# Changes to a minibinder against a Ferrimicrobium Fic family protein

The target was a Fic family protein from Ferrimicrobium.

Target sequence: MIRPSLALIVIINTSVRDPDEFFDDEDDLDRVERVLQASENISDPILLAGLLMSRLARSQAFTEGNKRTALAVAHFVLQANGYDPEIYIPPDDTRISDYLLLAARGDNVEQEIIGVMASNAGALRAGQETSIPRSKRDFGFGSVT

Starting binder sequence: MSEKEEKKEEKYRKRFEKAMAELMEEVLNNPDLSFEEKKKMVESIRDLLETARKIRNFDFFPDFDILFDLLKDKIKKRDKKKEKKKKK

Here is the predicted structure of the unmutated complex.
């Protein structure tokens, strides 16, 4: 399973911030490392994406862009592991942005975020065999073939 | 074009370049990734950064075609083909 690293998360945060938002000497990258270490035992990419989204936003590790970073990291985890991010996190699903706001305020909303992602995959279930679209279009990068 | 804006842009660029160099080194040297997995990871990182640009509407992204060339044969890495985005 492909996982984000500290360097990737720093690049993502840098990419989502305006240059005039930089007070990078105040970012707390140890918080990012702690979030990554606490999630090392998660082997389901969908679960990992939802957990990282909530925990990165909640960590307030960056002076700016914590919500946007959390969202983009979740996109990475899904996409790199063979899942379509737009199925699980459609760009027009306002529930994700609402939960990200709550996470940034300190709420633990990881179950709610994962629930939204599962609900979005379940909407495809009406026309499919499986509830999670890890199907034919996306091999699934799966750590084992 | 104020001096404050240039200083912030320089901080942004230095942070991006440092983190990108570290990330590419992690990918290239990761013993747990096959060559195909490394290739897909680099492609996924490129796609992700394009998505992050849409989220932020940001124009500073490096040209990832240059980074792909650097993954393999380090062409001109001393001179760095680092150019502002949309460079040739």
């Amino acid at each position: 399973m492909i996982r984000p690293s500290l360097a990737l998360i720093v690049i993502i945060n840098t990419s989502v911030r305006d240059p005039d938002e930089f007070f990078d000497d105040e970012d707390d990258l140890d918080r990012v490392e702690r979030v990554l270490q606490a999630s090392e035992n998660i082997s389901d990419p969908i679960l990992l994406a939802g957990l990282l989204m909530s925990r990165l936003a909640r960590s307030q590790a960056f002076t700016e862009g914590n919500k946007r970073t959390a969202l983009a990291v979740a996109h990475f985890v899904l996409q790199a592991n063979g899942y379509d991010p737009e199925i699980y996190i459609p760009p027009d699903d306002t529930r994700i942005s609402d939960y990200l706001l709550l996470a940034a305020r300190g709420d633990n909303v990881e179950q709610e975020i994962i629930g939204v992602m599962a609900s979005n995959a379940g909407a495809l279930r009406a026309g499919q065999e499986t509830s999670i679209p890890r199907s034919k279009r996306d091999f699934g990068f799966g750590s084992v073939t | 074009m104020s001096e404050k804006e240039e200083k912030k842009e320089e901080k942004y660029r230095k942070r991006f370049e440092k983190a990108m160099a570290e990330l590419m080194e992690e990918v290239l040297n990761n013993p747990d990734l096959s060559f195909e997995e490394k290739k897909k990871m680099v492609e996924s990182i490129r796609d992700l950064l394009e998505t992050a640009r849409k989220i932020r509407n940001f124009d500073f992204f490096p040209d990832f075609d240059i980074l792909f060339d650097l993954l393999k044969d380090k062409i001109k890495k001393r001179d760095k083909k680092k150019e502002k985005k949309k460079k040739k």

Nothing was measured in the lab: every structure and effect described here was computed.

## L49D

The first mutant put a charge in place of L49, in the binder's second helix. The model could not place the starting design reliably, so the leucine had no known partners. Predicted affinity was essentially unchanged. The mutant had no dependable pose either, and the start remained the working design.

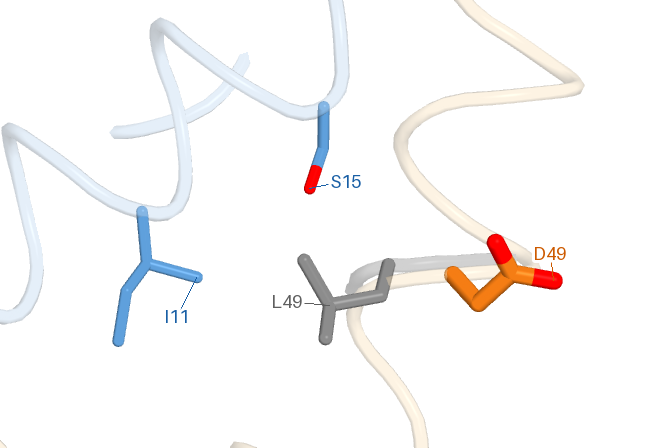
L49D near target I11 and S15, with the old side chain gray, the new one orange and target residues blue. Here and below, any dashes link polar atoms that lie close in one sampled model; a bond that most other predictions lack is treated as absent in the text.

## A52L

A52, a turn further along, likewise had no assignable contacts. Leucine here was expected to enhance affinity, and was kept. A pose emerged with L52 against target S15, V16 and A72, suggesting that the longer side chain reached a largely nonpolar patch that alanine could not.

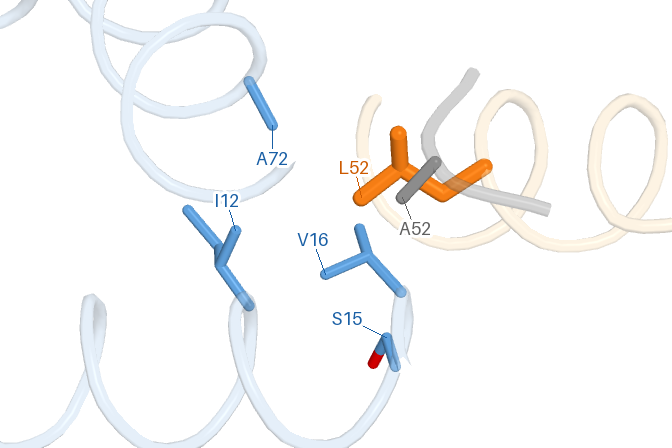
A52L with target I12, S15, V16 and A72.

## K11A, E37F, L48A and L52A

In the working design, K11 grazed target F23 and D24, E37 had no consistent partner, L48 lay against target I12 and F76, and L52 covered its new patch. The mutant was less likely to bind, by the model, and lost its defined pose. Undoing A52L might alone explain that, so the other changes could not be judged.

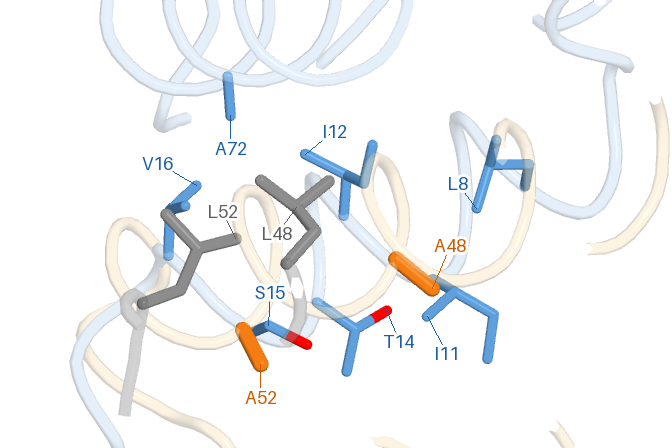
L52A and L48A overlaid on the earlier pose, with target L8, I11, I12, T14, S15, V16 and A72.

## F58W

F58, in the loop after the second helix, made no lasting contact with the target. Tryptophan left predicted affinity about level. It did reach target S15, R17, D18 and P19, and binder R56 formed a salt bridge with target D18, but these additions brought no evident benefit.

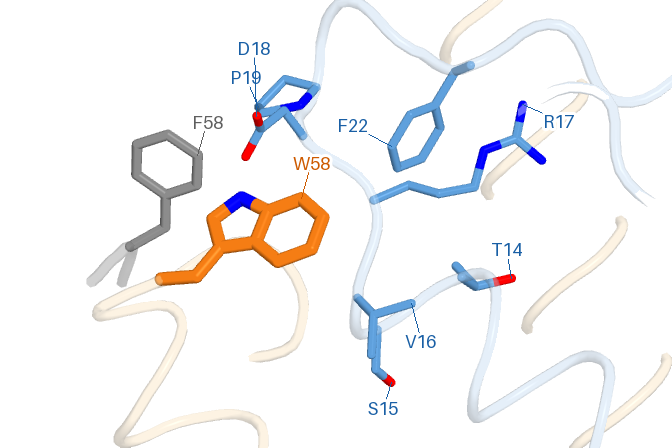
F58W beside target residues T14 through P19 and F22.

## Y12F

Y12, in the first helix, rested on target T14 and F22. Removing its hydroxyl was expected neither to help nor to hurt. Phenylalanine kept the same partners, so the hydroxyl probably contributed little.

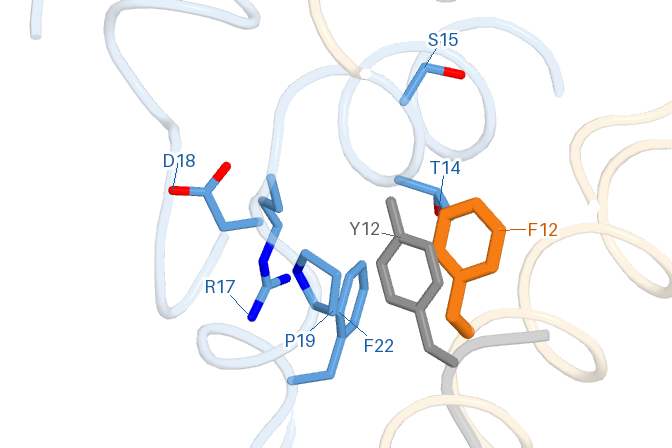
Y12F with target T14, S15, R17, D18, P19 and F22.

## K39W, V42W, I45W and R56T

Of these second-helix residues, K39 and V42 had no regular partners, while I45 touched target L8 and F76. R56 hydrogen-bonded to the backbone of target S15 and R17 and leaned on V16 and R17. Predicted affinity was lower, and no reliable pose remained. Crowding by tryptophan or loss of the arginine's bonds could have been responsible.

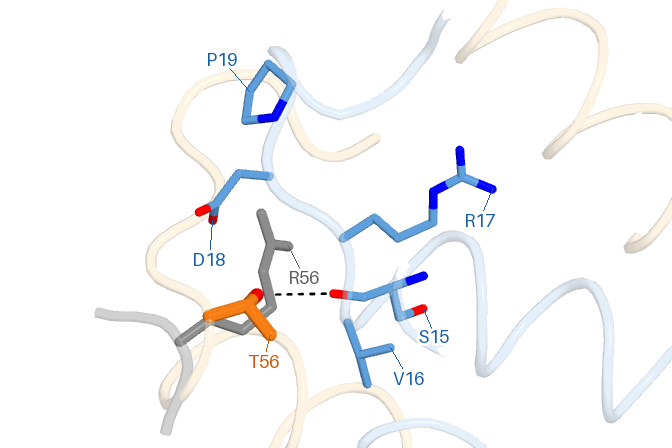
R56T beside target S15, V16, R17, D18 and P19.

## E37K

This change reversed the charge of E37, a second-helix residue without a stable target contact. The model found binding about as likely as before. The lysine only brushed target M1 and I2, apparently too peripheral for its charge to matter.

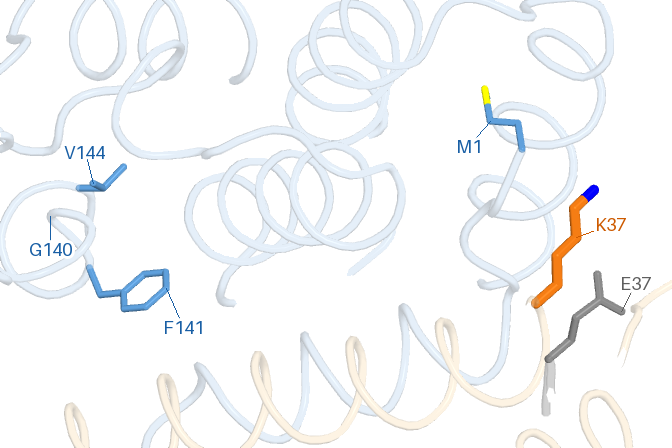
E37K with target M1, G140, F141 and V144.

## K8E

K8, in the first helix, lightly touched target D20 and F22. Glutamate made no appreciable difference to predicted affinity. It settled against target P19 and D20, and the indifference to charge beside an aspartate suggested a solvent-exposed position.

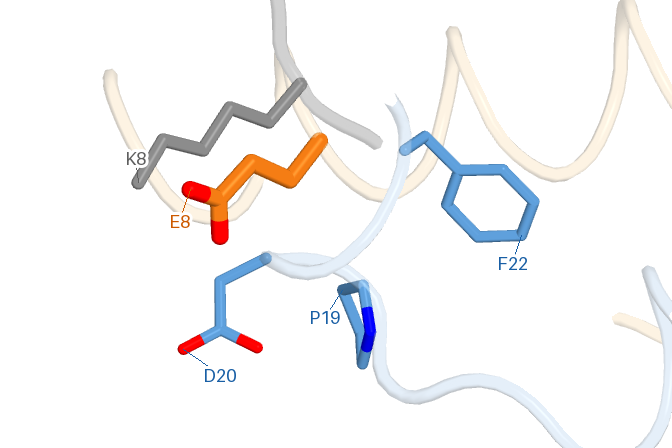
K8E with target P19, D20 and F22.

## Y12R

Next, arginine replaced the tyrosine lying on target T14 and F22. Predicted affinity was much higher, and this mutant became the working design. The pose shifted, with R12 hydrogen-bonding to the backbone of target T14, S15 and R17 and lying along P19 and F22. Binder F58 also reached target S15.

Arginine suits exposed backbone carbonyls, but shedding the rigid aromatic ring may have mattered more, by letting the binder reseat itself.

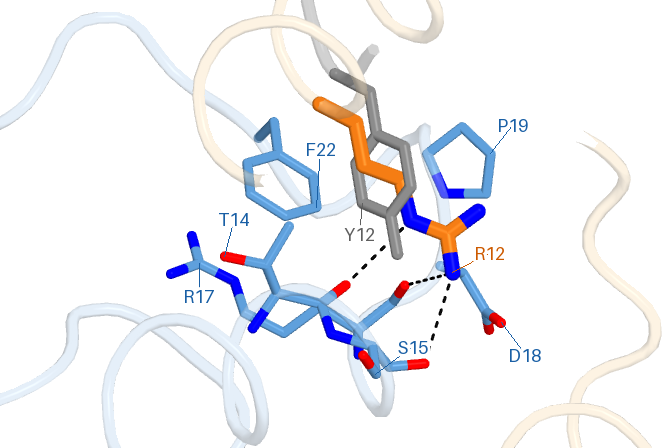
Y12R with target T14, S15, R17, D18, P19 and F22.

## I45L

In the shifted pose, I45 in the second helix contacted target L8. Its isomer leucine was expected to help, and was carried forward. L45 met target I11 instead, while binder K40, M41 and D47 picked up target A80, F76 and Q79, respectively, although some other packing was lost. Moving the branch point away from the backbone probably let the helix sit more snugly.

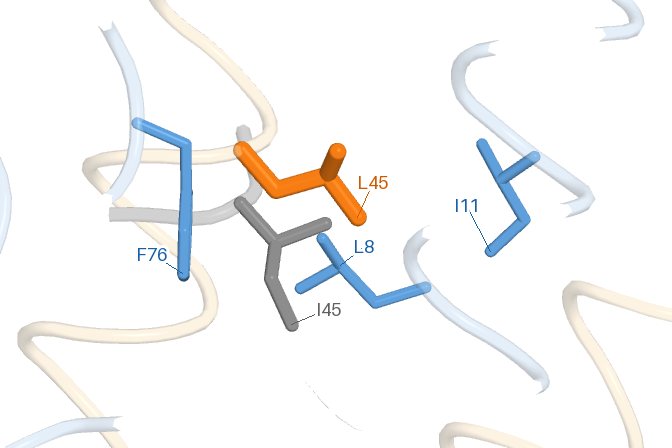
I45L with target L8, I11 and F76.

## D47P

D47, midway along the second helix, hydrogen-bonded to target Q79. Proline was expected to reduce affinity sharply. It scarcely reached Q79, and binder K40 and L45 lost their contacts with target A80 and I11. Proline lacks the amide hydrogen that a helix needs, so distortion was a likelier cause than the missing side-chain bond.

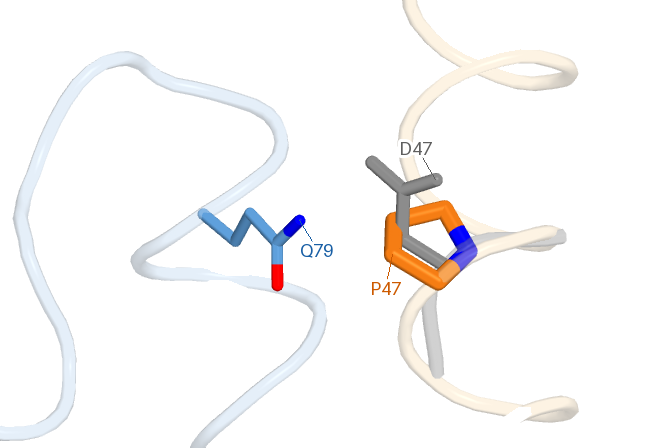
D47P with target Q79.

## K40Q

K40, earlier in that helix, lay against target I2 and A80. With glutamine, predicted affinity hardly moved. The same contacts persisted, so they probably depended on the side chain's aliphatic stem more than its charge.

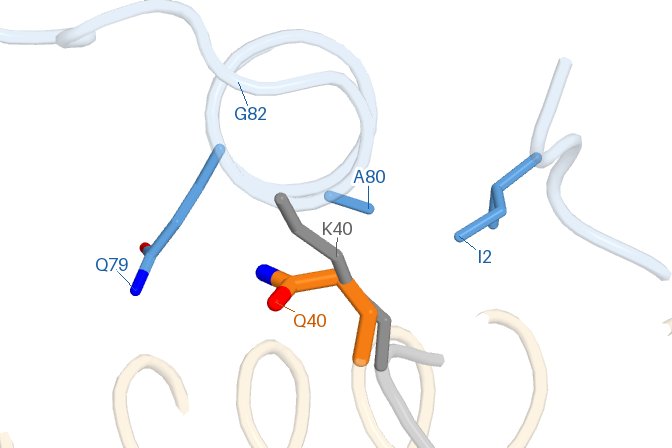
K40Q with target I2, Q79, A80 and G82.

## R12M

R12 now bonded to the backbone of target T14 and R17 and rested on P19 and F22. Methionine was expected to bind about equally well. It kept the packing without the hydrogen bonds, which argued that those bonds were not the main source of the Y12R gain.

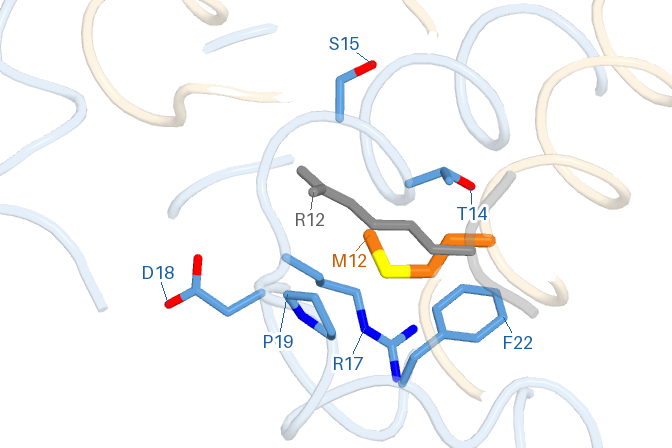
R12M with target T14, S15, R17, D18, P19 and F22.

## R12T

The much shorter threonine then replaced the same arginine, with its backbone bonds and packing. Again, predicted affinity was similar. T12 touched only target F22, while binder R15 gained packing on target T14. Since arginine, methionine and threonine all served, the position seemed mainly to need freedom from an aromatic ring. Arginine stayed in the working design.

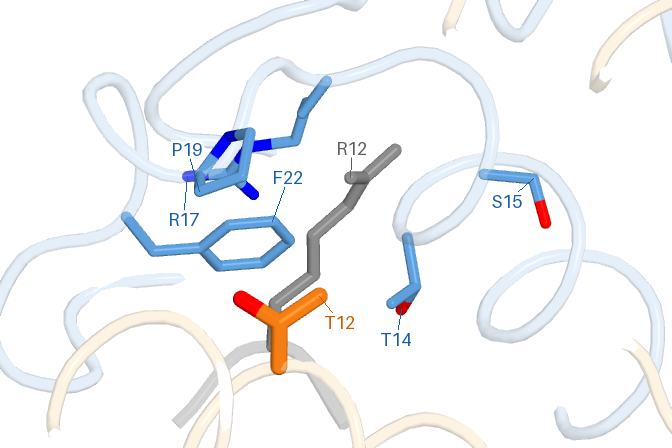
R12T with target T14, S15, R17, P19 and F22.

## A19M

A19, in the first helix, sat against target V10 and I11. Methionine made the binder far less likely to bind, by the model. The pose became indeterminate, presumably because the helices approached too closely here to admit a long side chain.

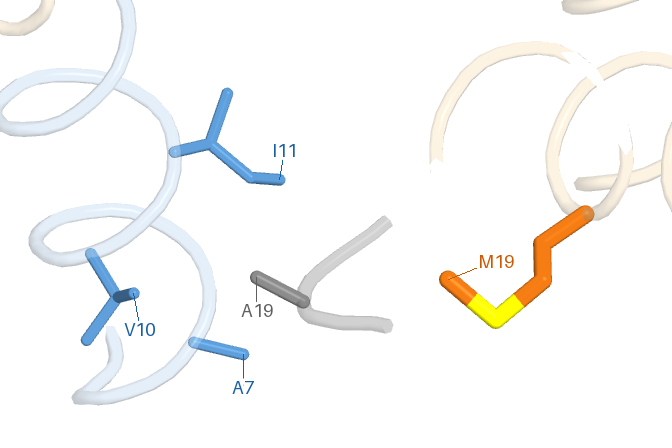
A19M overlaid on the earlier pose, with target A7, V10 and I11.

## M41L, S44T, D59K and L67S

In the second helix, M41 touched target I2 and F76, and S44 touched target F76 and A80. Neither D59 in the loop nor L67 in the third helix engaged the target consistently. Together the changes were expected to enhance affinity, and all entered the working design.

L41 kept methionine's partners, T44 added target Q79, and K59 and S67 stayed out of contact. Binder E9 reached target P19, while D47 lost its bond to target Q79. Closer packing around target F76 was a plausible reason, but no change was tested alone.

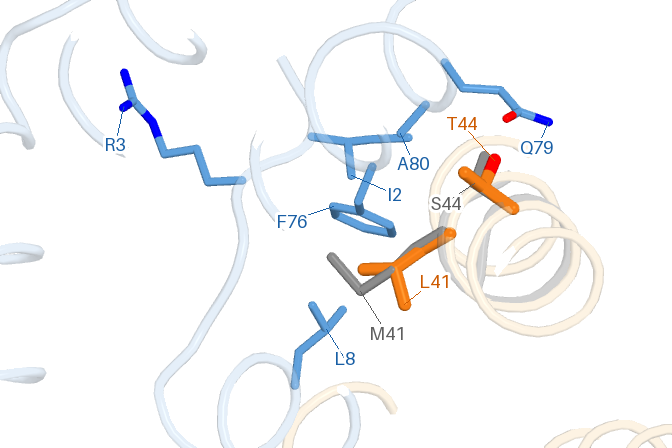
M41L and S44T with target I2, R3, L8, F76, Q79 and A80.

## R12S, R15A, E26Q and R56V

R12 still held the target's T14–F22 stretch. R15 packed against target V10 and F22, hydrogen-bonded to N13 and T14, and formed a salt bridge with D27, despite lying near R17. E26 bonded to target S5, and R56 sat near the like-charged target R68.

Predicted affinity was far lower, and the model no longer settled on a pose. Given the tolerance at position 12, losing R15's network was a reasonable suspect, though its role was not isolated.

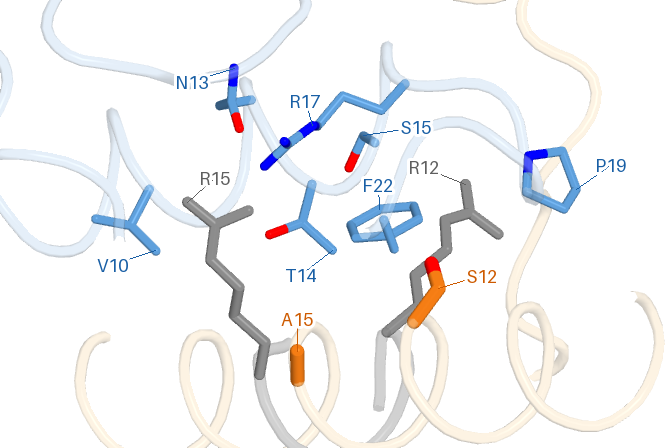
R15A and R12S with target V10, N13, T14, S15, R17, P19 and F22.

## What the target wants from a binder

The best design combined Y12R, M41L, S44T, I45L, A52L, D59K and L67S. It had a well-defined modelled interface and much higher predicted affinity than the start.

Final binder sequence: MSEKEEKKEEKRRKRFEKAMAELMEEVLNNPDLSFEEKKKLVETLRDLLETLRKIRNFKFFPDFDISFDLLKDKIKKRDKKKEKKKKK

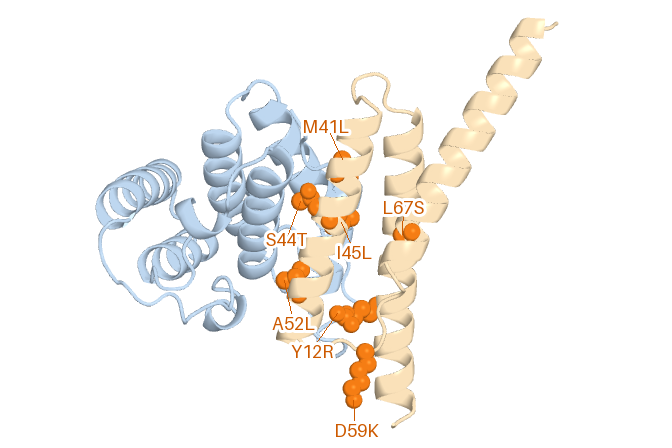
The final complex, with the target pale blue, the binder pale orange and side chains that differ from the start as orange spheres.

The predictions favored two binder helices presenting a nonpolar face to target I11, I12, V16, F76 and F141. Leucine was individually supported at binder positions 45 and 52. Binder F16, M20, L23, L48 and L49 filled out that face, with L41 and T44 beside target F76, though their separate contributions were not established.

At the polar end, the predictions favored a nonaromatic residue at binder position 12, near target F22. R15, reaching target N13, T14 and D27, looked worth preserving on less direct evidence, while charge at binder positions 8, 37 and 40 mattered little. They favored keeping position 19 small against target V10 and I11, and avoiding proline within the second helix, several tryptophans along it at once, or wholesale trimming of interface side chains.